# Reshaping a minibinder against an RsbRD N-terminal domain protein

Target sequence: MSDIHLVQINQLDKLRSAWQPAVEFLFGQPVPEANFTGFEVLEELAKPQVVLDEIQTYQYKIQIPARSFTNDVILLADVLQEMVKGLWPVESKDTETSALCEGVAIFGAITGIKQVFGDESVDSFLNALREQAFAYYDAFSYVAVLLADDPQAIKKLRDVQPFLYKLVKSDFETANVEVERKMKDILLLTFRG

Starting binder sequence: MSLREFFRNPEARRRYIDEALDLFVELVEIAQEAEERPLTEEEVEEREEEVFRLMERIFGRGR

Modelled complex:
């Protein structure tokens, strides 16, 4: 690990320490099995990601693209979205995720952008998503509708099924989260981003 | 208007986005305040209710 990556890892650790309580307040505690083992900064990575420890289930790292450090808005967004996904780490690289999972992760990121950088930065980030990554923008938009109607929805759902990617339609009724049938269908679609 | 037609209307979609983000920024601020000084569970609930009432007045949604 280079000296520049050590400085970057320290910055990431500080961001996580500052934001983890808020992430948990918004979306609930990590599944008790989840064990964050650190950040990595990768030069060739296109998108941030949660990666699993090869030996132990639910031990995970967060990998951040090196280029994210050139833009503070992107850096915050990358860290926050992966911290949200770290609340329910996937079991393997082959585990399918849903529009709901990806949408909640982006929603957490944009909440942070709004709070720290303000509405102009939110507008720019949303425009970039809409133009360059529409599937993420679309998933985020459905989650925004869900959370505008029931701000506790993610916590309620996770009380029933802590691993958000394992959610099924009947879990909405069990959790007392009232949404239209079509919305449940959309949120639970396999994400193809 | 169907849900699909709703999401084709940029102004309607943006209104839901703005409402949800405004609400969640206030929730972040509650969490940050709790990190600076301990709040009782009752105090957190009161602060959340204030945020929810404010959003209802601003965006006109019934509860």
């Amino acid at each position: 690990m280079s000296d520049i990556h050590l400085v970057q890892i320290n910055q990431l650790d500080k961001l996580r320490s500052a934001w983890q309580p808020a992430v948990e307040f918004l979306f609930g505690q990590p599944v008790p099995e989840a064990n964050f083992t650190g950040f990595e900064v990768l030069e060739e990575l296109a998108k941030p990601q949660v990666v699993l420890d090869e030996i132990q289930t639910y031990q995970y790292k967060i990998q951040i693209p090196a280029r994210s450090f050139t833009n503070d808005v992107i850096l915050l967004a990358d860290v926050l979205q992966e911290m949200v996904k770290g609340l329910w780490p996937v079991e393997s690289k082959d585990t399918e995720t849903s529009a709901l999972c990806e949408g909640v992760a982006i929603f957490g990121a944009i909440t942070g952008i709004k709070q720290v950088f303000g509405d102009e930065s939110v507008d720019s980030f949303l425009n970039a998503l809409r133009e360059q990554a529409f599937a993420y923008y679309d998933a985020f938009s459905y989650v925004a509708v869900l959370l505008a109607d029931d701000p506790q929805a993610i916590k309620k759902l996770r009380d029933v099924q802590p691993f958000l990617y394992k959610l099924v339609k009947s879990d909405f009724e069990t959790a007392n989260v009232e949404v239209e049938r079509k919305m449940k269908d959309i949120l639970l679609l396999t994400f193809r981003g | 208007m169907s849900l699909r037609e709703f999401f084709r209307n940029p102004e309607a979609r943006r209104r839901y986005i703005d409402e949800a983000l405004d609400l969640f920024v206030e929730l972040v601020e509650i969490a940050q305040e709790a990190e600076e000084r301990p709040l009782t569970e009752e105090e957190v609930e009161e602060r959340e209710e204030e945020v929810f009432r404010l959003m209802e007045r601003i965006f006109g949604r019934g509860r």

The target is an RsbT co-antagonist protein RsbRD N-terminal domain-containing protein from Gammaproteobacteria, possibly one domain of it. The site is mostly helical, with a hydrophobic stretch around target F25, L26, F107 and A148 bordered by polar K114 and Q115. The 63-residue binder lays helix 2 along this stretch, while helix 1 reaches target Y142 and M183, and helix 3 meets target F25 and P151.

All structures and changes in binding described here are predictions, and none is a measurement. Mutations always refer to the binder, and each variant is compared with the baseline, the best design up to that point.

## Variant 1

What does F6I/L21Y/V25T/V44Y do to the starting design?

The predicted effect is strongly negative, and no reliable binding pose emerges. In the baseline, binder L21 sits among target F107, I110, T111 and K114, where a larger, hydroxyl-bearing tyrosine may not fit. The other mutations also alter contacts, with target V145, K114, Q115 and F25, so the cause is not isolated.

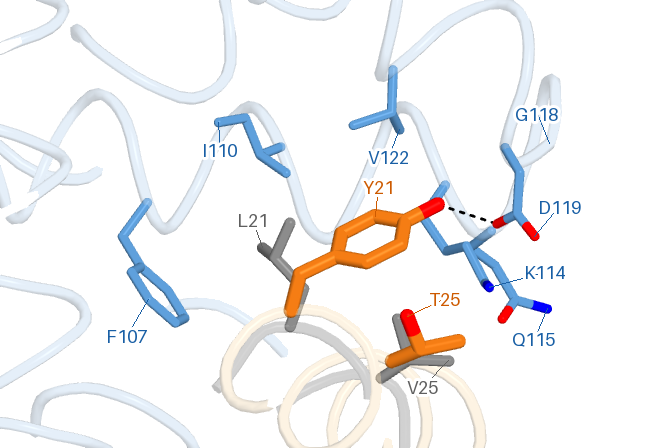
L21Y and V25T near target F107, I110, K114 and Q115, with old side chains gray, new ones orange and target residues blue. Dashes in these pictures mark polar contacts in a single prediction; some don't hold up in repeat predictions, and the text doesn't count them.

## Variant 2

How does A20S/F24H fare?

Its predicted effect is negative. Binder S20 keeps alanine's packing and adds hydrogen bonds to the backbone of target A144 and A148. Binder H24 retains most of phenylalanine's neighbours but loses target F27. A smaller, more polar ring probably suits this hydrophobic pocket less well.

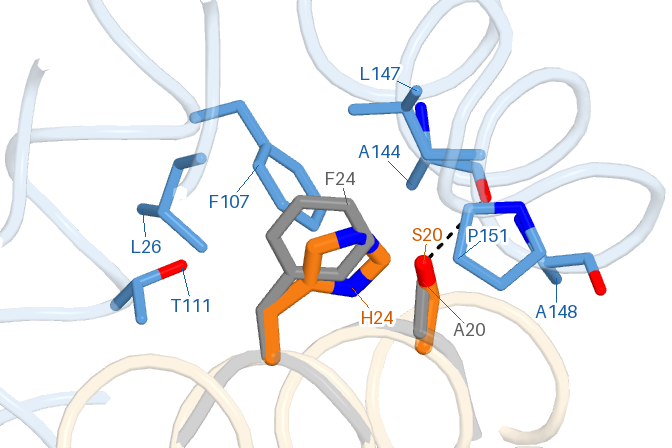
F24H and A20S among target L26, F107, A144 and A148.

## Variant 3

What comes of Q32F/F59L?

The predicted effect is about neutral, and the baseline stands. Binder position 32 trades a hydrogen bond with target Q115 for packing against target W19, while binder E29 takes up a bond to Q115. These changes may balance out. Binder position 59 has no consistent target contact with either side chain.

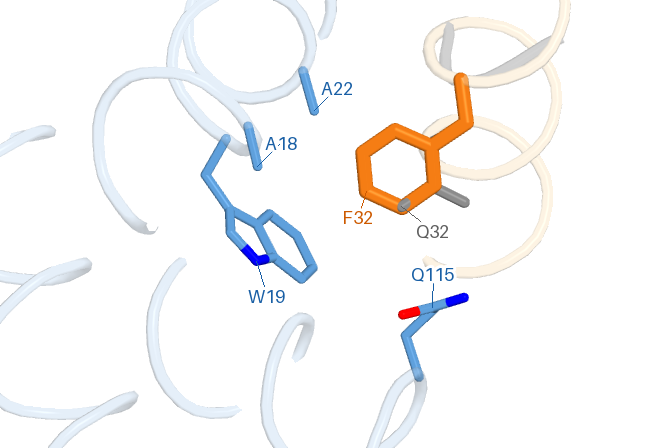
Q32F beside target W19, A22 and Q115.

## Variant 4

What happens with L27M/I30Y?

Here the predicted effect is negative. Binder M27 still touches target F25 and L26, and binder Y30 still touches F25. Helix 3, however, loses contacts: binder V44 and E48 leave target F25, and binder F52 leaves target P151. The new side chains may crowd that helix away.

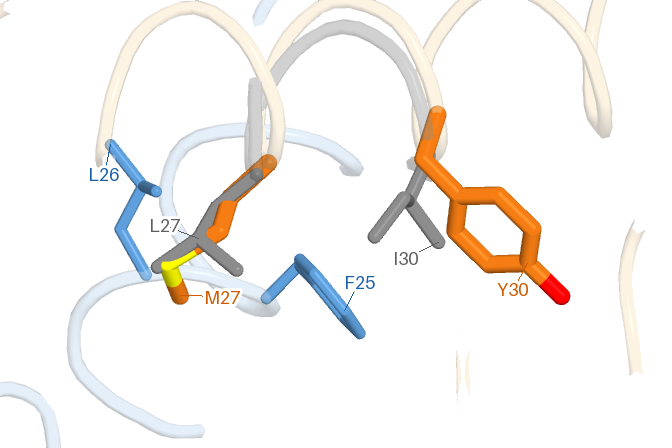
L27M and I30Y beside target F25 and L26.

## Variant 5

Where does L3V/L23I/I30G/A31W lead?

It has a strongly negative predicted effect, and the binder cannot be placed with confidence. Binder A31 normally lies against target A22 and F25, where tryptophan may be too large, and glycine next door could weaken the helix. The two replaced leucines, which touch target M183 and P151, may also matter.

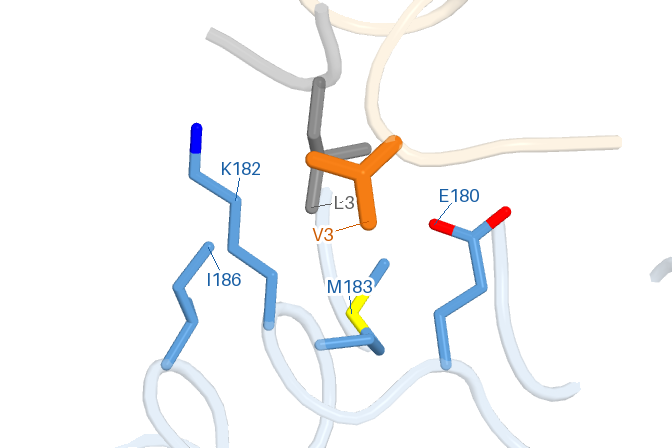
L3V near target E180, K182, M183 and I186.

## Variant 6

How does the design respond to F7Y/D18R/A20S/Q32F?

The predicted effect is positive, and all four mutations enter the baseline. Binder Y7 keeps its ring against target Y142 and adds a hydrogen bond to it. Binder S20, still small, bonds to the backbone of target A144. Binder F32 exchanges a bond to target Q115 for contact with W19, while position 18 has no stable target partner before or after.

The binder's N-terminus also gains contacts with target V145, D149 and E180, although binder R13 loses interactions with target Y137, D138 and S141. No single mutation can take the credit, but the presence of A20S here suggests that F24H is the liability in variant 2.

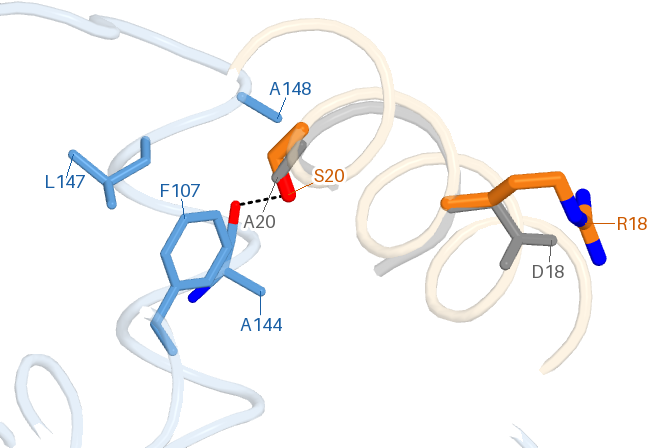
A20S and D18R with target F107, A144, L147 and A148.

## Variant 7

What does E35N/E48W bring?

The pair's predicted effect is negative. Binder N35 keeps the contact with target P21, and binder W48 spans target F25 and Q152. Farther away, binder F59 gains target A148, but binder S20 loses target L147 and binder L21 loses target F140. The bulky tryptophan may shift the binder at the expense of central packing.

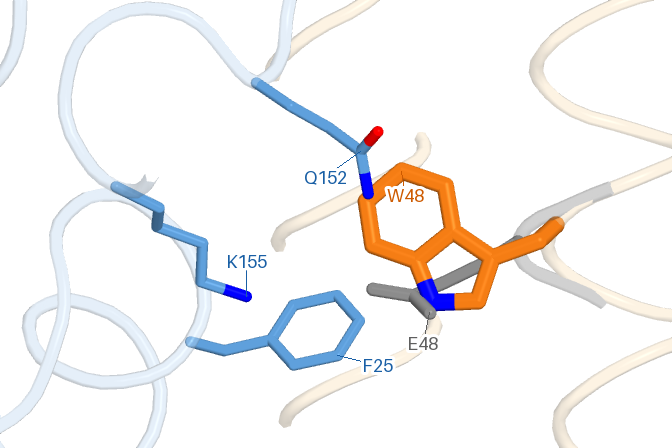
E48W near target F25, Q152 and K155.

## Variant 8

What follows from S20L/V28I/F32Q/R47L?

A strongly negative effect is predicted, with no dependable pose. Binder S20 lies close against the target backbone, and binder V28 sits among target W19, A22, L26 and Q115, so enlarging either could cause crowding. F32Q also removes the ring that meets target W19, while binder R47 has no regular contact to lose.

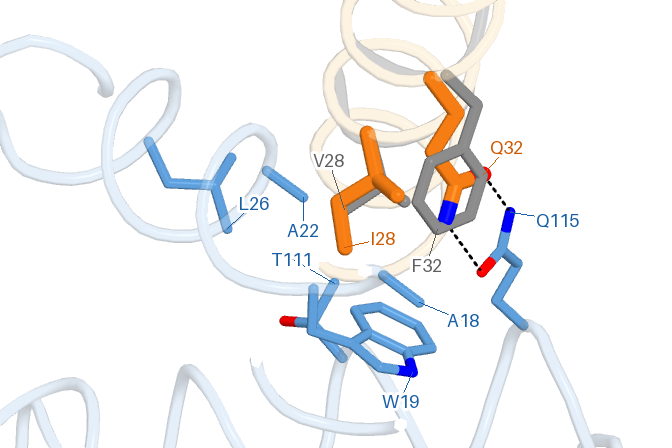
V28I and F32Q near target W19, A22, L26 and Q115.

## Variant 9

How does L3R/Y16V/V28F/E35V turn out?

Its predicted effect is strongly negative, and the binder's placement becomes uncertain. Binder position 28 again grows, consistent with limited room there. L3R also puts a charge where leucine meets target M183 and I186, and Y16V removes a ring from target V145 and A148. Any of these could contribute.

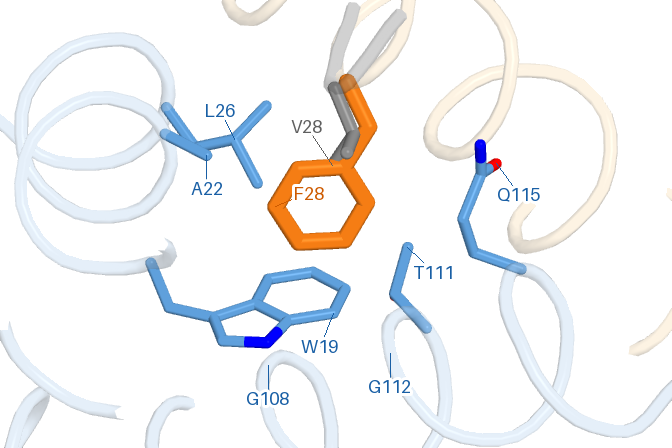
V28F among target W19, A22, L26, T111 and Q115.

## Variant 10

What is the result of E19H/F52I?

The predicted effect is positive, and both mutations are carried forward. Binder H19 rests against target A148, whereas the baseline's glutamate has no lasting contact. Binder I52 keeps the contact with target P151 using less bulk, and nearby binder E48 gains a hydrogen bond to target Q152. Helix 3 may settle more comfortably, though the two mutations are not tested separately.

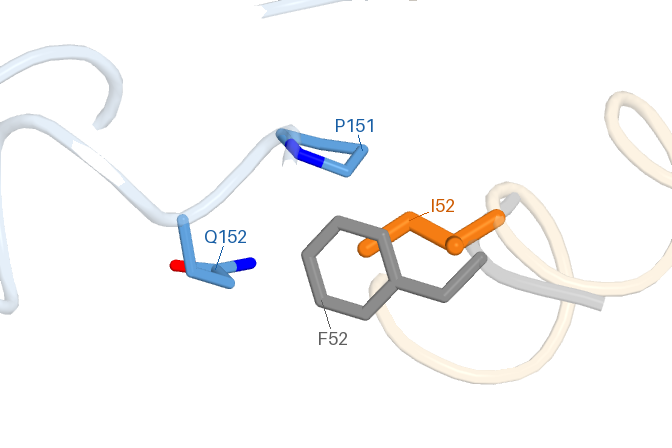
F52I beside target P151 and Q152.

## Variant 11

What happens after I17V/L23F?

This pair has a negative predicted effect. One carbon shorter, binder V17 keeps target F140 and A144 but loses S141. Binder F23 touches only target P151, as leucine does. Binder E48 loses its polar links to target Q152 and K155, and binder V28 loses target A22, suggesting that the disturbance spreads.

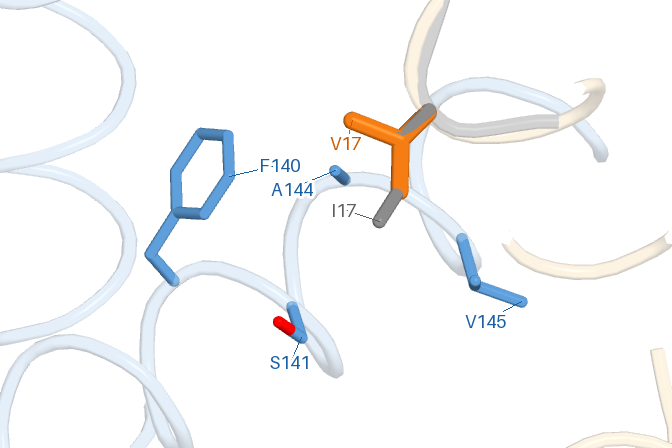
I17V near target F140, S141, A144 and V145.

## Variant 12

How does L3F/F6R/L27A/E35M compare with the baseline?

The predicted effect is large and negative. Binder R6 forms a salt bridge with target D149 but gives up phenylalanine's packing on target S141, Y142 and V145. Binder F3 no longer reaches target K182 or I186, and binder M1 and Y7 lose hydrogen bonds, so helix 1 appears unsettled. Binder A27 also loses target L26, while M35 stays against target P21.

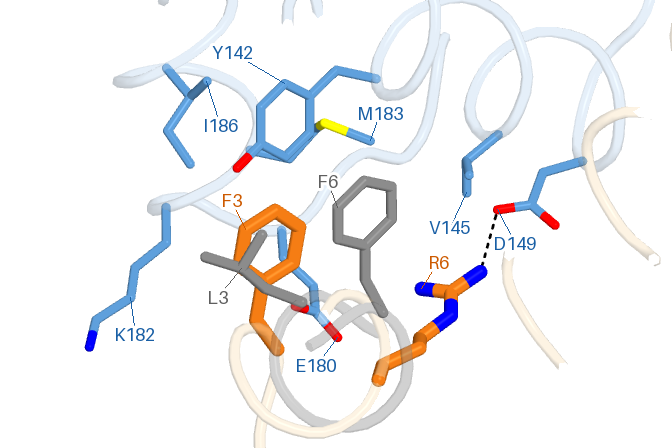
L3F and F6R with target Y142, V145, D149 and M183.

## Variant 13

What does R13Y/L21M/D22N/E29H do?

Overall, the predicted effect is negative. Binder M21 leaves target F107 and F140 for V122, and binder N22 replaces a salt bridge to target K114 with a hydrogen bond. Binder V25 and V28 lose packing too. These losses apparently outweigh binder Y13's new hydrogen bond to target Y137, even though binder H29 preserves the bond to target Q115.

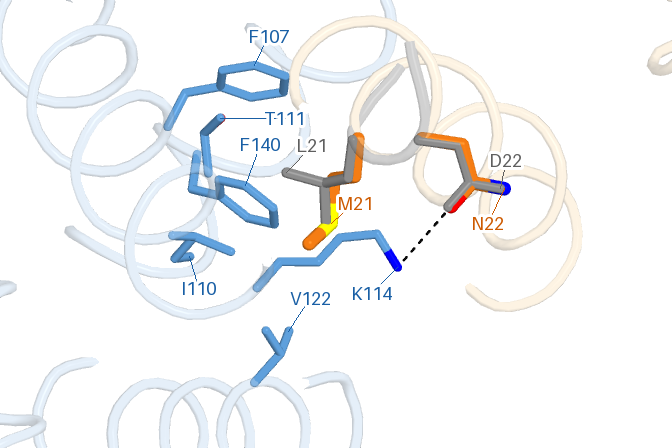
L21M and D22N near target F107, K114, V122 and F140.

## Variant 14

Where does L21F/F24N leave the design?

The predicted effect is strongly negative, and no convincing complex is modelled. Both original side chains touch target F107 in the hydrophobic centre of the site. Asparagine is probably too small and polar to replace binder F24, while a ring at binder position 21 may overfill the space, as suspected in variant 1.

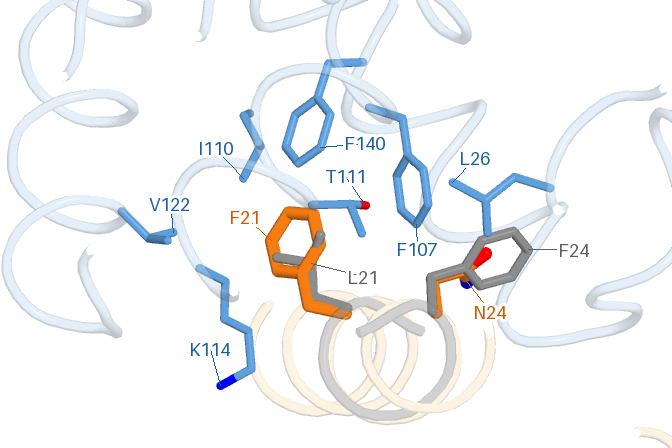
L21F and F24N among target L26, F107, I110 and F140.

## Variant 15

What about Y16R/V25D?

The predicted effect is roughly neutral, so neither mutation is kept. Binder R16 loses tyrosine's contact with target V145 but gains a salt bridge to target D149 and a hydrogen bond to the A148 backbone. Binder D25 touches target K114 without forming a salt bridge and loses Q115. Binder E48 also loses its polar links, so gains and losses may cancel.

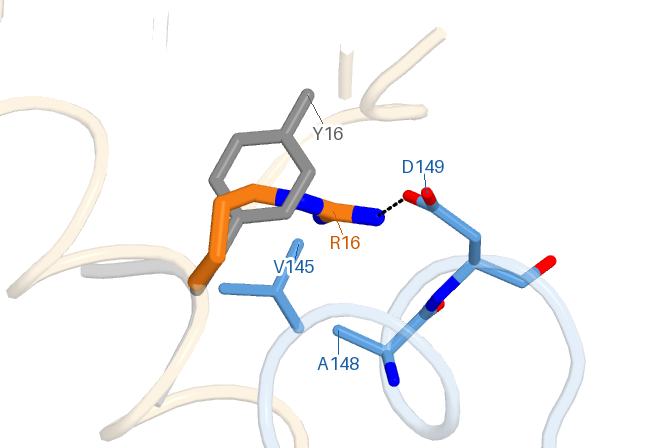
Y16R beside target V145, A148 and D149.

## Variant 16

How does Y7F/F24V play out?

Its predicted effect is strongly negative, leaving no trustworthy pose. Y7F removes the hydroxyl that can bond to target Y142, but the starting design docks with phenylalanine there. F24V is therefore the likelier cause, since valine probably cannot span target L26, F27, F107, L147 and P151.

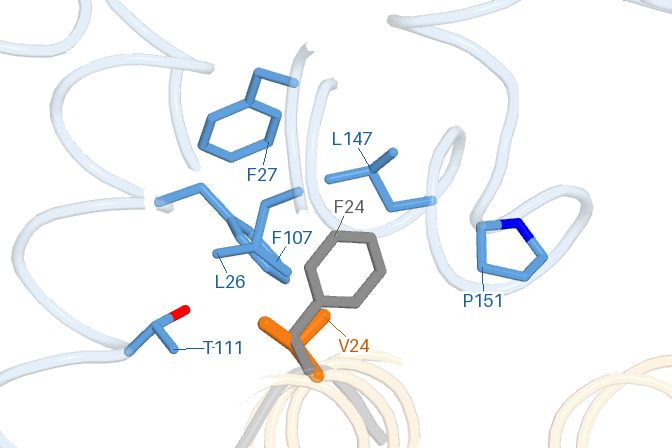
F24V among target L26, F27, F107, L147 and P151.

## What does this target want from a binder?

The best design is variant 10, carrying F7Y/D18R/E19H/A20S/Q32F/F52I. Relative to the start, its predicted effect is strongly positive.

Final binder sequence: MSLREFYRNPEARRRYIRHSLDLFVELVEIAFEAEERPLTEEEVEEREEEVIRLMERIFGRGR

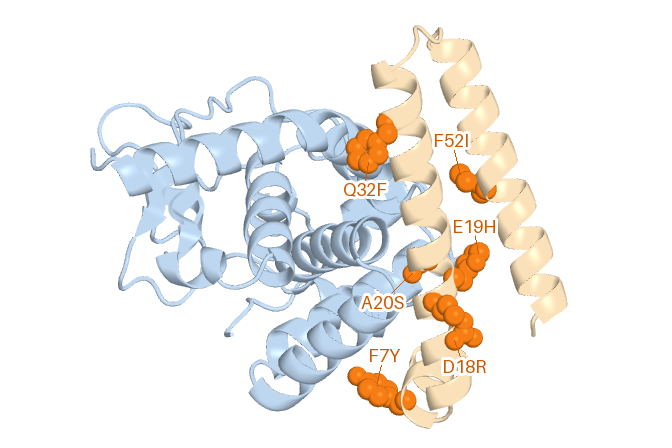
The final complex, with the target pale blue, the binder pale orange and side chains that differ from the start as orange spheres.

The predictions favor a closely fitted hydrophobic face on binder helix 2: phenylalanine at 24, leucine at 21 and 27, isoleucine at 17, and compact residues at 20, 28 and 31. Serine at 20 combines small size with a hydrogen bond to the target backbone. On helix 1, they favor L3 against target M183 and aromatic rings at 6 and 7 against target Y142.

Around this core, the favored design pairs binder D22 with target K114, and binder E48 with target Q152 and K155. Binder positions 16, 25 and 32 appear more adaptable.

The predictions discourage small or polar residues at binder position 24, rings at 21, and added bulk at 20, 28 or 31. Because every variant combines mutations, these preferences for individual positions remain inferences.